The target was 6-carboxy-5,6,7,8-tetrahydropterin synthase from Verrucomicrobiota, represented by a sequence that may be one domain of the protein. Its site comprised an exposed strand edge and a neighbouring helix, and the binder was a 92-residue miniprotein. All structures and binding outcomes here were computed, not measured by experiment.

Target sequence: MRMNFSAAHRLHVRSFSEEKNAALFGRCNNSRGHGHLYVTEATMGGTYDERTGILYDFKALRDAMGESLRPWRDRHLDLETDDFRETPSTGENIVRALWPKIDNRLNHQLVRLRLWETPNNRFTLRRT

Starting binder sequence: GFILEVRMNLNDLLGDRPDERDRDAELIARALESTLEEVKERHGLEISINVGYEPSEDDPDSIDVFLDAVSDDGELESLVAEIFRAALASFQ

The two are predicted to dock like this:
């Protein structure tokens, strides 16, 4: 299931110098922030058992994603959310922060979470 | 544990002919891998890194470069992923 959200962020690691941050993050280290239209995709684990025929609850998945993303919508991730006060709002850290928010609402049935920061940049987190 | 994949489209960085596109993708992927291995070696990072390239799932005429990173330390995966992205951006 895919869901979009808009947010601003600044990529910055507090333990790095300003020069190292600028070299690593470039335009995304702009002190005023940088905006994206993120696309998220969540995939629940198949609970399909040929003996039981368990079905996905797509409403539960949609609601879990929507409620998890609500605090981030139209916000500056680093300035207006607790999730990125001490953690840079990189694409990979966004998926890593989002995972438990969705997974806890899905009885730990989340198996894959994807984020597009741009159409060309994808981050995927999978449980092993 | 987790597997982190970072995947980025190379479309605007490659030549126009099929043989040029494949050669260019290989050069970029090897440069990215070399950069990441140098960082890993210099700082003694305990992380598995795989850098490759392949046709995009959504557009077989375009090529994606990808990083697969596995560590017990998610901060190491994130650091390596950011260096990968920064190194790729330097080609643009």
């Amino acid at each position: 299931m895919r869901m979009n959200f808009s947010a601003a962020h600044r990529l910055h690691v507090r333990s790095f110098s300003e020069e190292k941050n600028a070299a690593l993050f470039g335009r995304c280290n702009n002190s005023r922030g940088h905006g994206h239209l993120y696309v998220t995709e969540a995939t629940m684990g198949g609970t399909y058992d040929e003996r039981t025929g368990i079905l996905y609850d797509f409403k539960a998945l949609r609601d879990a994603m929507g409620e998890s993303l609500r605090p981030w919508r139209d916000r500056h991730l680093d300035l207006e959310t607790d999730d990125f006060r001490e953690t840079p709002s990189t694409g990979e850290n966004i998926v890593r922060a989002l995972w438990p928010k969705i997974d806890n609402r899905l009885n730990h049935q989340l198996v894959r979470l994807r984020l597009w920061e741009t159409p060309n940049n994808r981050f995927t987190l999978r449980r092993t | 544990g987790f597997i982190l994949e970072v995947r980025m489209n190379l479309n605007d960085l490659l030549g126009d002919r099929p043989d040029e596109r494949d050669r260019d993708a290989e050069l970029i992927a090897r440069a990215l891998e070399s950069t990441l291995e140098e960082v890993k070696e210099r700082h003694g990072l305990e992380i598995s890194i795989n850098v490759g390239y392949e046709p995009s799932e959504d557009d077989p005429d375009s090529i994606d470069v990808f990083l697969d990173a596995v560590s017990d330390d998610g901060e190491l995966e994130s650091l390596v992923a950011e260096i990968f992205r920064a190194a790729l951006a330097s080609f643009q």

In the starting model, the binder's first strand formed backbone hydrogen bonds along target residues N120 to T128, while its second helix faced target T90, E92, N93 and R96. A script chose the substitutions, and each trial was built on and compared with the baseline, the best design up to that point.

Trial 1 introduced V6Y+A86V, which left predicted affinity about the same. On the binder's first strand, Y6 retained the valine's contact with target F123 and added a hydrogen bond to target N121. On the second helix, residue 86 moved from target L24 to F25. Binder M8, A81 and R85 lost packing contacts, possibly offsetting any gain, and the baseline stayed.

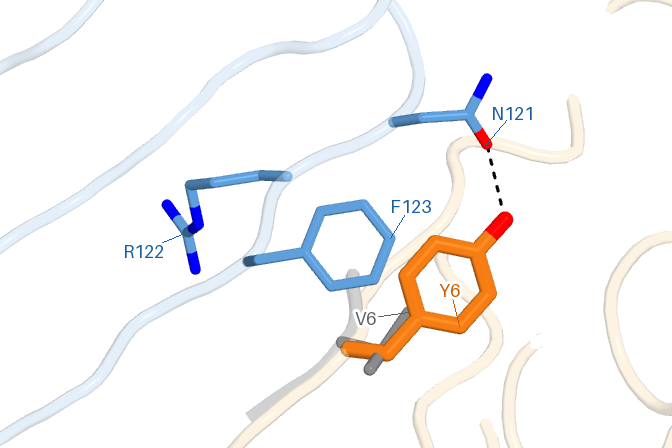
V6Y beside target N121, R122 and F123, with the old side chain in gray, the new one in orange and target residues in blue. Only one of the repeated predictions is pictured each time, with dashes for its possible hydrogen bonds; the description keeps to bonds found in a majority of the models.

In trial 2, I3H made little difference to the prediction and was not kept. The side chain shifted from target T128 to R126, and binder E77 lost its salt bridge with target R96. The backbone hydrogen bond to R126 persisted, suggesting that this strand position contributed mainly through its main chain.

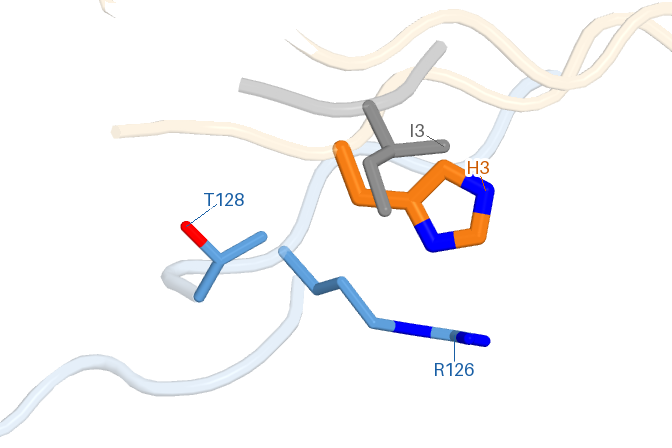
I3H with target R126 and T128.

Trial 3, E82M, was expected to enhance affinity. The glutamate on the binder's second helix had rested against target T90 and E92, placing like charges close together. Methionine kept the T90 contact and reached target F25. Replacing a repelled carboxylate with a flexible nonpolar chain probably explained the gain, and E82M entered the baseline.

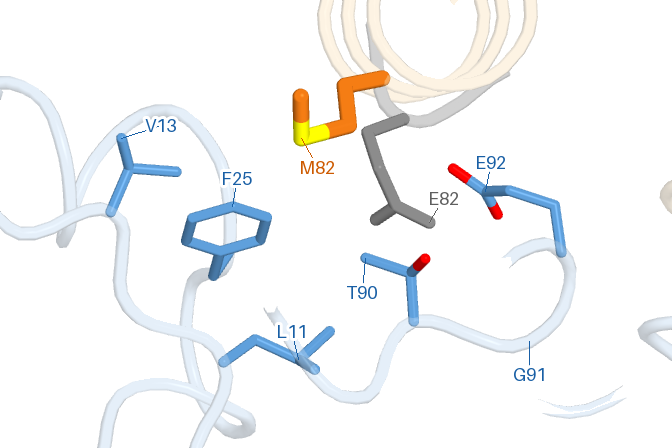
E82M with target residues including F25, T90 and E92.

F2L, in trial 4, came out level with the baseline and was dropped. Near the start of the binder strand, leucine touched target W99, L125 and R127 as phenylalanine had, and binder L4 gained contact with L125. An aliphatic side chain apparently covered this patch about as well as the phenyl ring.

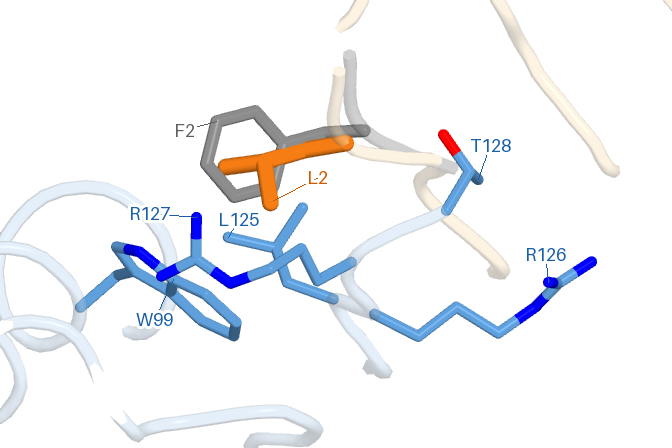
F2L with target W99 and L125 to T128.

Trial 5 combined E5H+E57W and came out far behind in the prediction. Binder E5, on the strand, and E57, in a loop, had each formed a salt bridge with target R122, and E5 had also made a backbone hydrogen bond with target T124. The variant could not be placed reliably on the target and was discarded. Losing the acids around R122 was a plausible cause, but their effects could not be separated here.

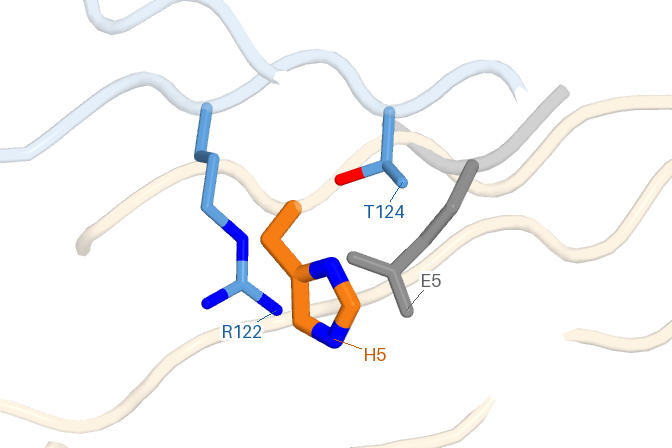
E5H near target R122 and T124, with the variant laid onto the earlier design's pose.

With D73N in trial 6, predicted affinity was essentially unchanged, as was the baseline. Neither side chain at this binder loop position made a lasting contact with the target, so removing the charge presumably mattered little.

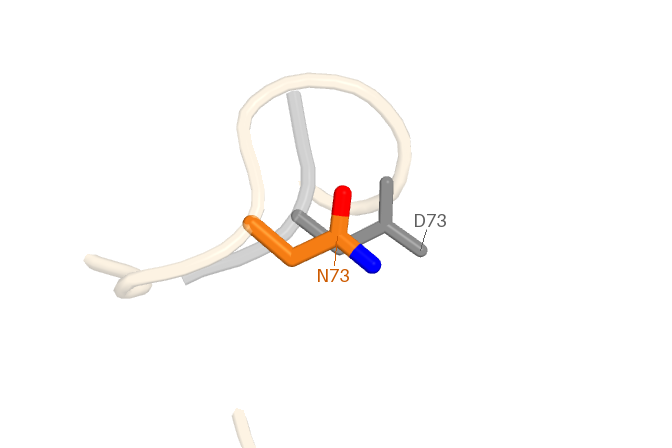
D73N, with no target residue close enough to be drawn.

In trial 7, R85T was expected to reduce affinity sharply. From the binder's second helix, arginine had formed salt bridges with target E92 and E117 while lying against F123. Threonine only grazed F123 and probably lacked both the reach and the charge to serve this acidic spot. Binder M82 gained contact with target V13, but the baseline retained R85.

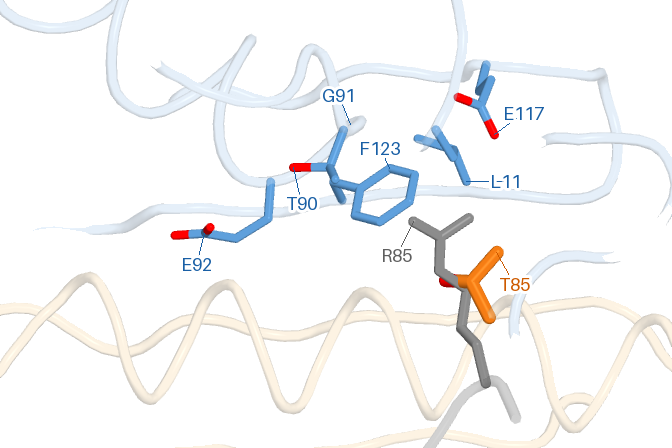
R85T with target residues including E92, E117 and F123.

Trial 8, V6I, came out behind in the prediction and was rejected. Isoleucine on the binder strand preserved the contact with target F123 and added one with E92. These contacts did not explain the decline, and bulk alone seemed an unlikely reason, since tyrosine had been tolerated here alongside A86V.

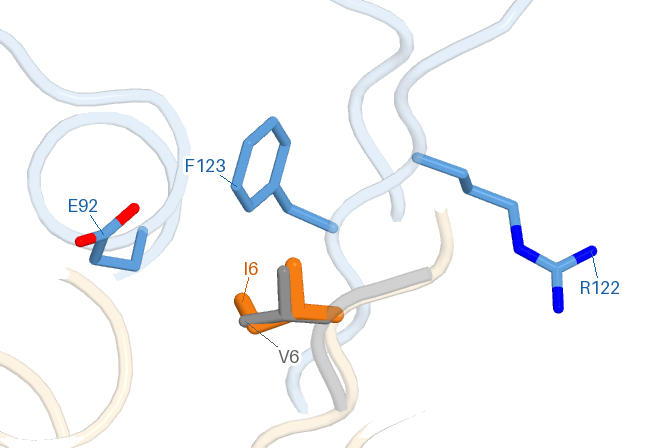
V6I with target E92, R122 and F123.

For trial 9, L4Y+S78A, a large loss of affinity was predicted. L4 on the binder strand had lain against target E92, and S78 on the second helix had hydrogen-bonded to target N93 and R96. The variant yielded no trustworthy binding arrangement and was set aside. Crowding by tyrosine, loss of the serine hydroxyl, or both could have been responsible.

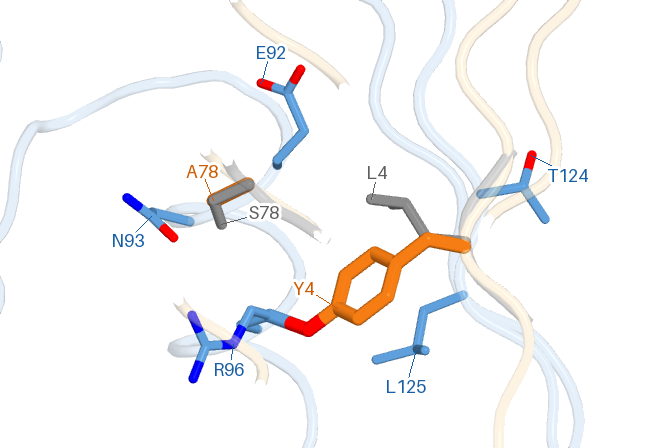
L4Y+S78A with target E92, N93, R96, T124 and L125.

E57A+R85Q, tested in trial 10, fell far behind in the prediction and was not adopted. Alanine in the binder loop gave up the salt bridge with target R122. Q85 still touched target F123 and hydrogen-bonded to E92, but the arginine's salt bridges with E92 and E117 were gone. Together with R85T, this suggested a need for positive charge at position 85, although E57A may have shared in the loss.

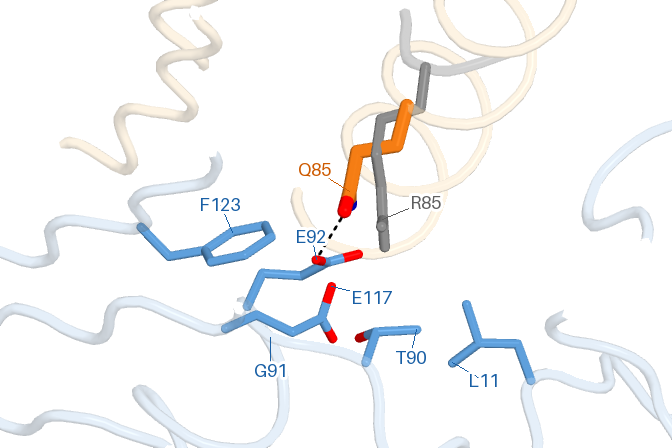
R85Q with target residues including E92, E117 and F123.

Trial 11 introduced E5R, which was expected to reduce affinity greatly. The substitution turned a salt-bridge partner of target R122 into a like charge, and the binder's position became too uncertain to assign contacts. This result and trial 5 were both consistent with a need for an acid at this strand position, and E5 was retained.

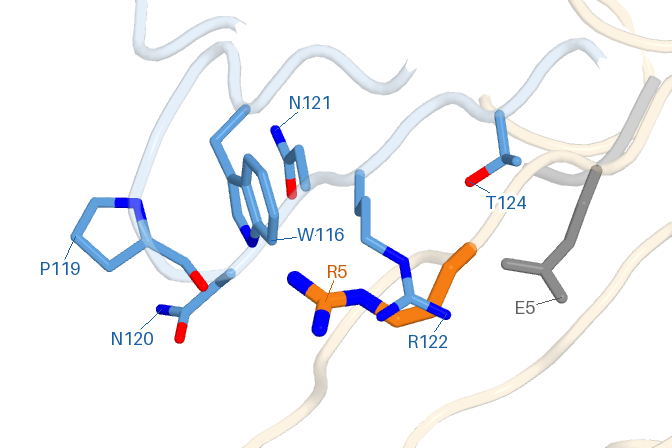
E5R near target residues including R122 and T124, with the variant laid onto the earlier design's pose.

In trial 12, A81G came out ahead in the prediction. Alanine on the binder's second helix had pressed against target E92, whereas glycine made only marginal contact. Binder V6 now reached E92 and M82 formed a backbone hydrogen bond to it, although E77 lost its salt bridge with target R96. Glycine usually destabilizes helices, but here removing the methyl group may have let the surfaces settle closer together. A81G joined E82M in the baseline.

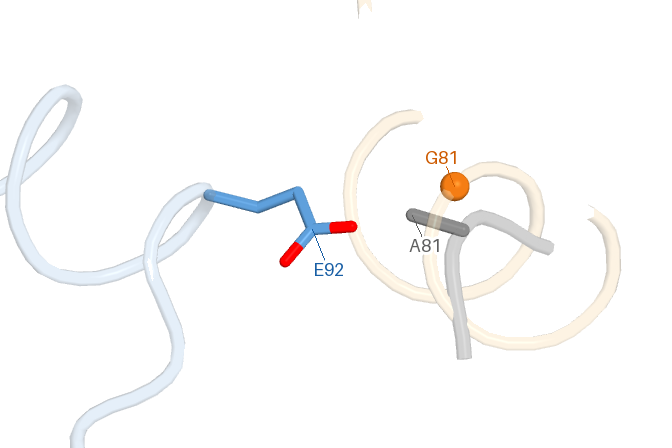
A81G with target E92.

Trial 13 paired I3L+S78N and was expected to reduce affinity, so the baseline stood. On the binder strand, L3 kept the backbone bond and side-chain contact with target R126 but no longer touched T128. On the helix, N78 contacted target E92 and kept the hydrogen bond to N93 while losing that to R96. The earlier tolerance of I3H pointed tentatively to position 78, though neither substitution was tested alone.

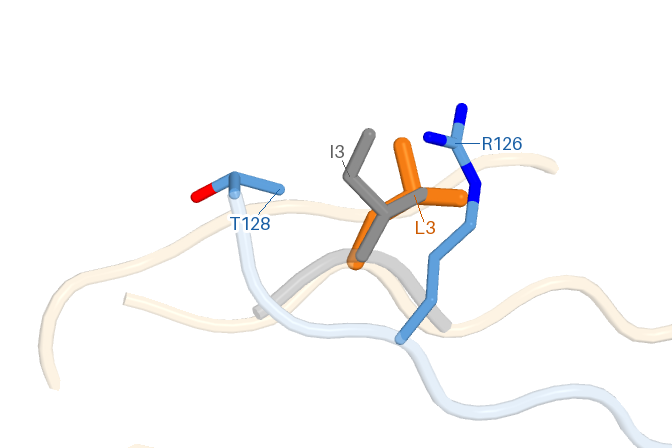
I3L with target R126 and T128.

E57F, in trial 14, came out behind in the prediction and was discarded. The binder loop lost its salt bridge with target R122, and phenylalanine found no stable contact in return. This single substitution supported a role for the acid, whose removal may also have contributed in trials 5 and 10.

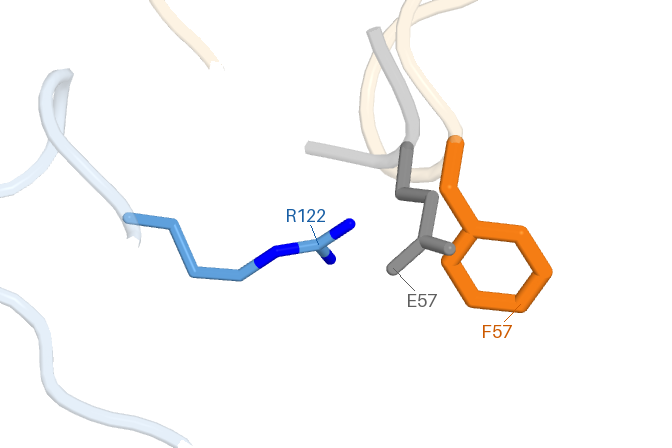
E57F with target R122.

Trial 15, R7S+E75I, produced no appreciable change in expected affinity and was not carried forward. On the binder strand, S7 preserved the backbone pairing with target R122 and replaced a like-charge encounter with a hydrogen bond. On the helix, I75 lost the glutamate's faint contact with target R96. Binder E77 regained its salt bridge with R96 and S78 bonded to target T90, but the S78–R96 and M82–E92 hydrogen bonds disappeared, so gains and losses may have cancelled.

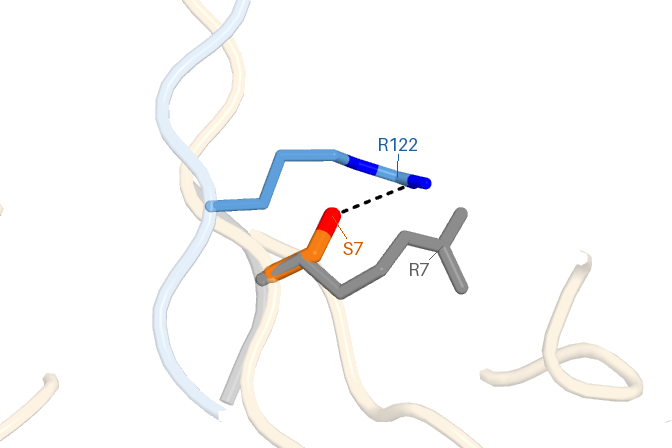
R7S with target R122.

In trial 16, G81Y was expected to reduce affinity severely. Where glycine had just brushed target E92, tyrosine left the binder without a dependable placement. As with the preference for glycine over alanine, the likely explanation was a lack of room between the binder helix and E92. The baseline kept G81.

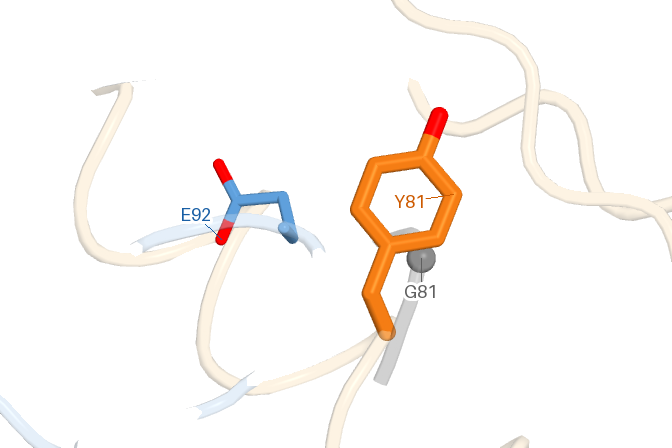
G81Y with target E92.

Trial 17 introduced F2W+G74M, which came out ahead in the prediction. On the binder strand, W2 kept the contacts with target W99, L125 and R127 and added R126. On the second helix, M74 exchanged the glycine's backbone hydrogen bond to target R96 for packing against R96 and L125. Binder S78 also gained contact with target E92, including a hydrogen bond to its backbone. The larger side chains probably covered the surface around L125 more fully, and both entered the baseline.

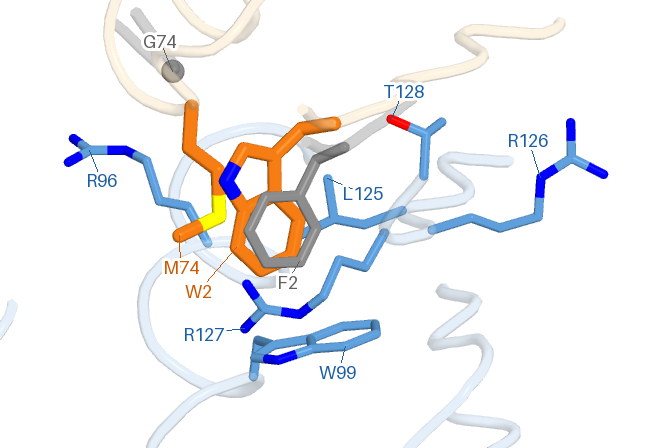
F2W+G74M with target R96, W99 and L125 to T128.

W2L, in trial 18, was expected to reduce affinity and was rejected. Leucine still touched target W99, L125 and R127 but lost R126. Binder L4 gained contact with L125, while E75 lost contact with target R96 and S78 with target E92. Tryptophan therefore appeared useful in its own right. Because leucine had earlier matched phenylalanine, W2 plausibly supplied part of the gain in trial 17, while the share of M74 remained unresolved.

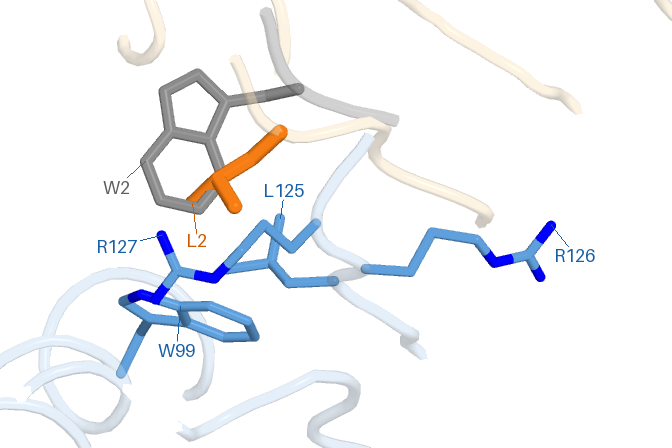
W2L with target W99, L125, R126 and R127.

The best design overall carried F2W+G74M+A81G+E82M. It came out far ahead of the starting binder in the prediction, with a confidently modelled interface.

Final binder sequence: GWILEVRMNLNDLLGDRPDERDRDAELIARALESTLEEVKERHGLEISINVGYEPSEDDPDSIDVFLDAVSDDMELESLVGMIFRAALASFQ

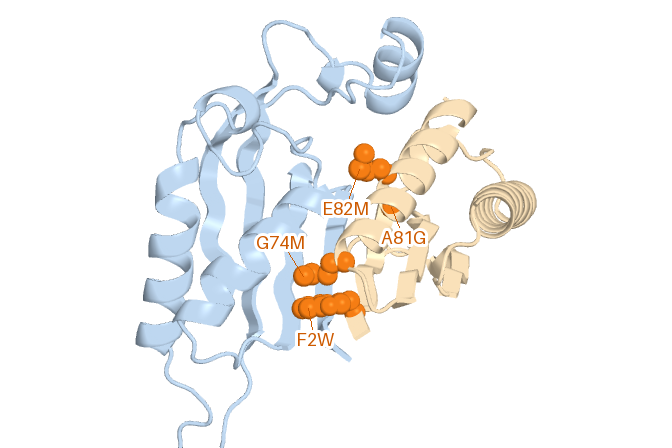
The final complex, with the target in pale blue, the binder in pale orange and side chains that differ from the start as orange spheres.

Against this target, the predictions favored a binder strand paired along target N120 to T128, supported by complementary charges: acids at binder positions 5 and 57 for target R122, and arginine at 85 for target E92 and E117. They favored tryptophan at binder position 2, over target W99 and L125, with methionine at 74 accepted alongside it. Near target E92, they preferred glycine at binder position 81 and an uncharged methionine at 82. Valine fared better than isoleucine at binder position 6, and L4 and S78 appeared worth retaining, though the evidence for those two came from paired substitutions. Binder positions 3, 7, 73 and 75 tolerated some change. The predictions disfavored positive charge at binder position 5, loss of the salt bridges at 57 or 85, an acid at 82 and bulk at 81.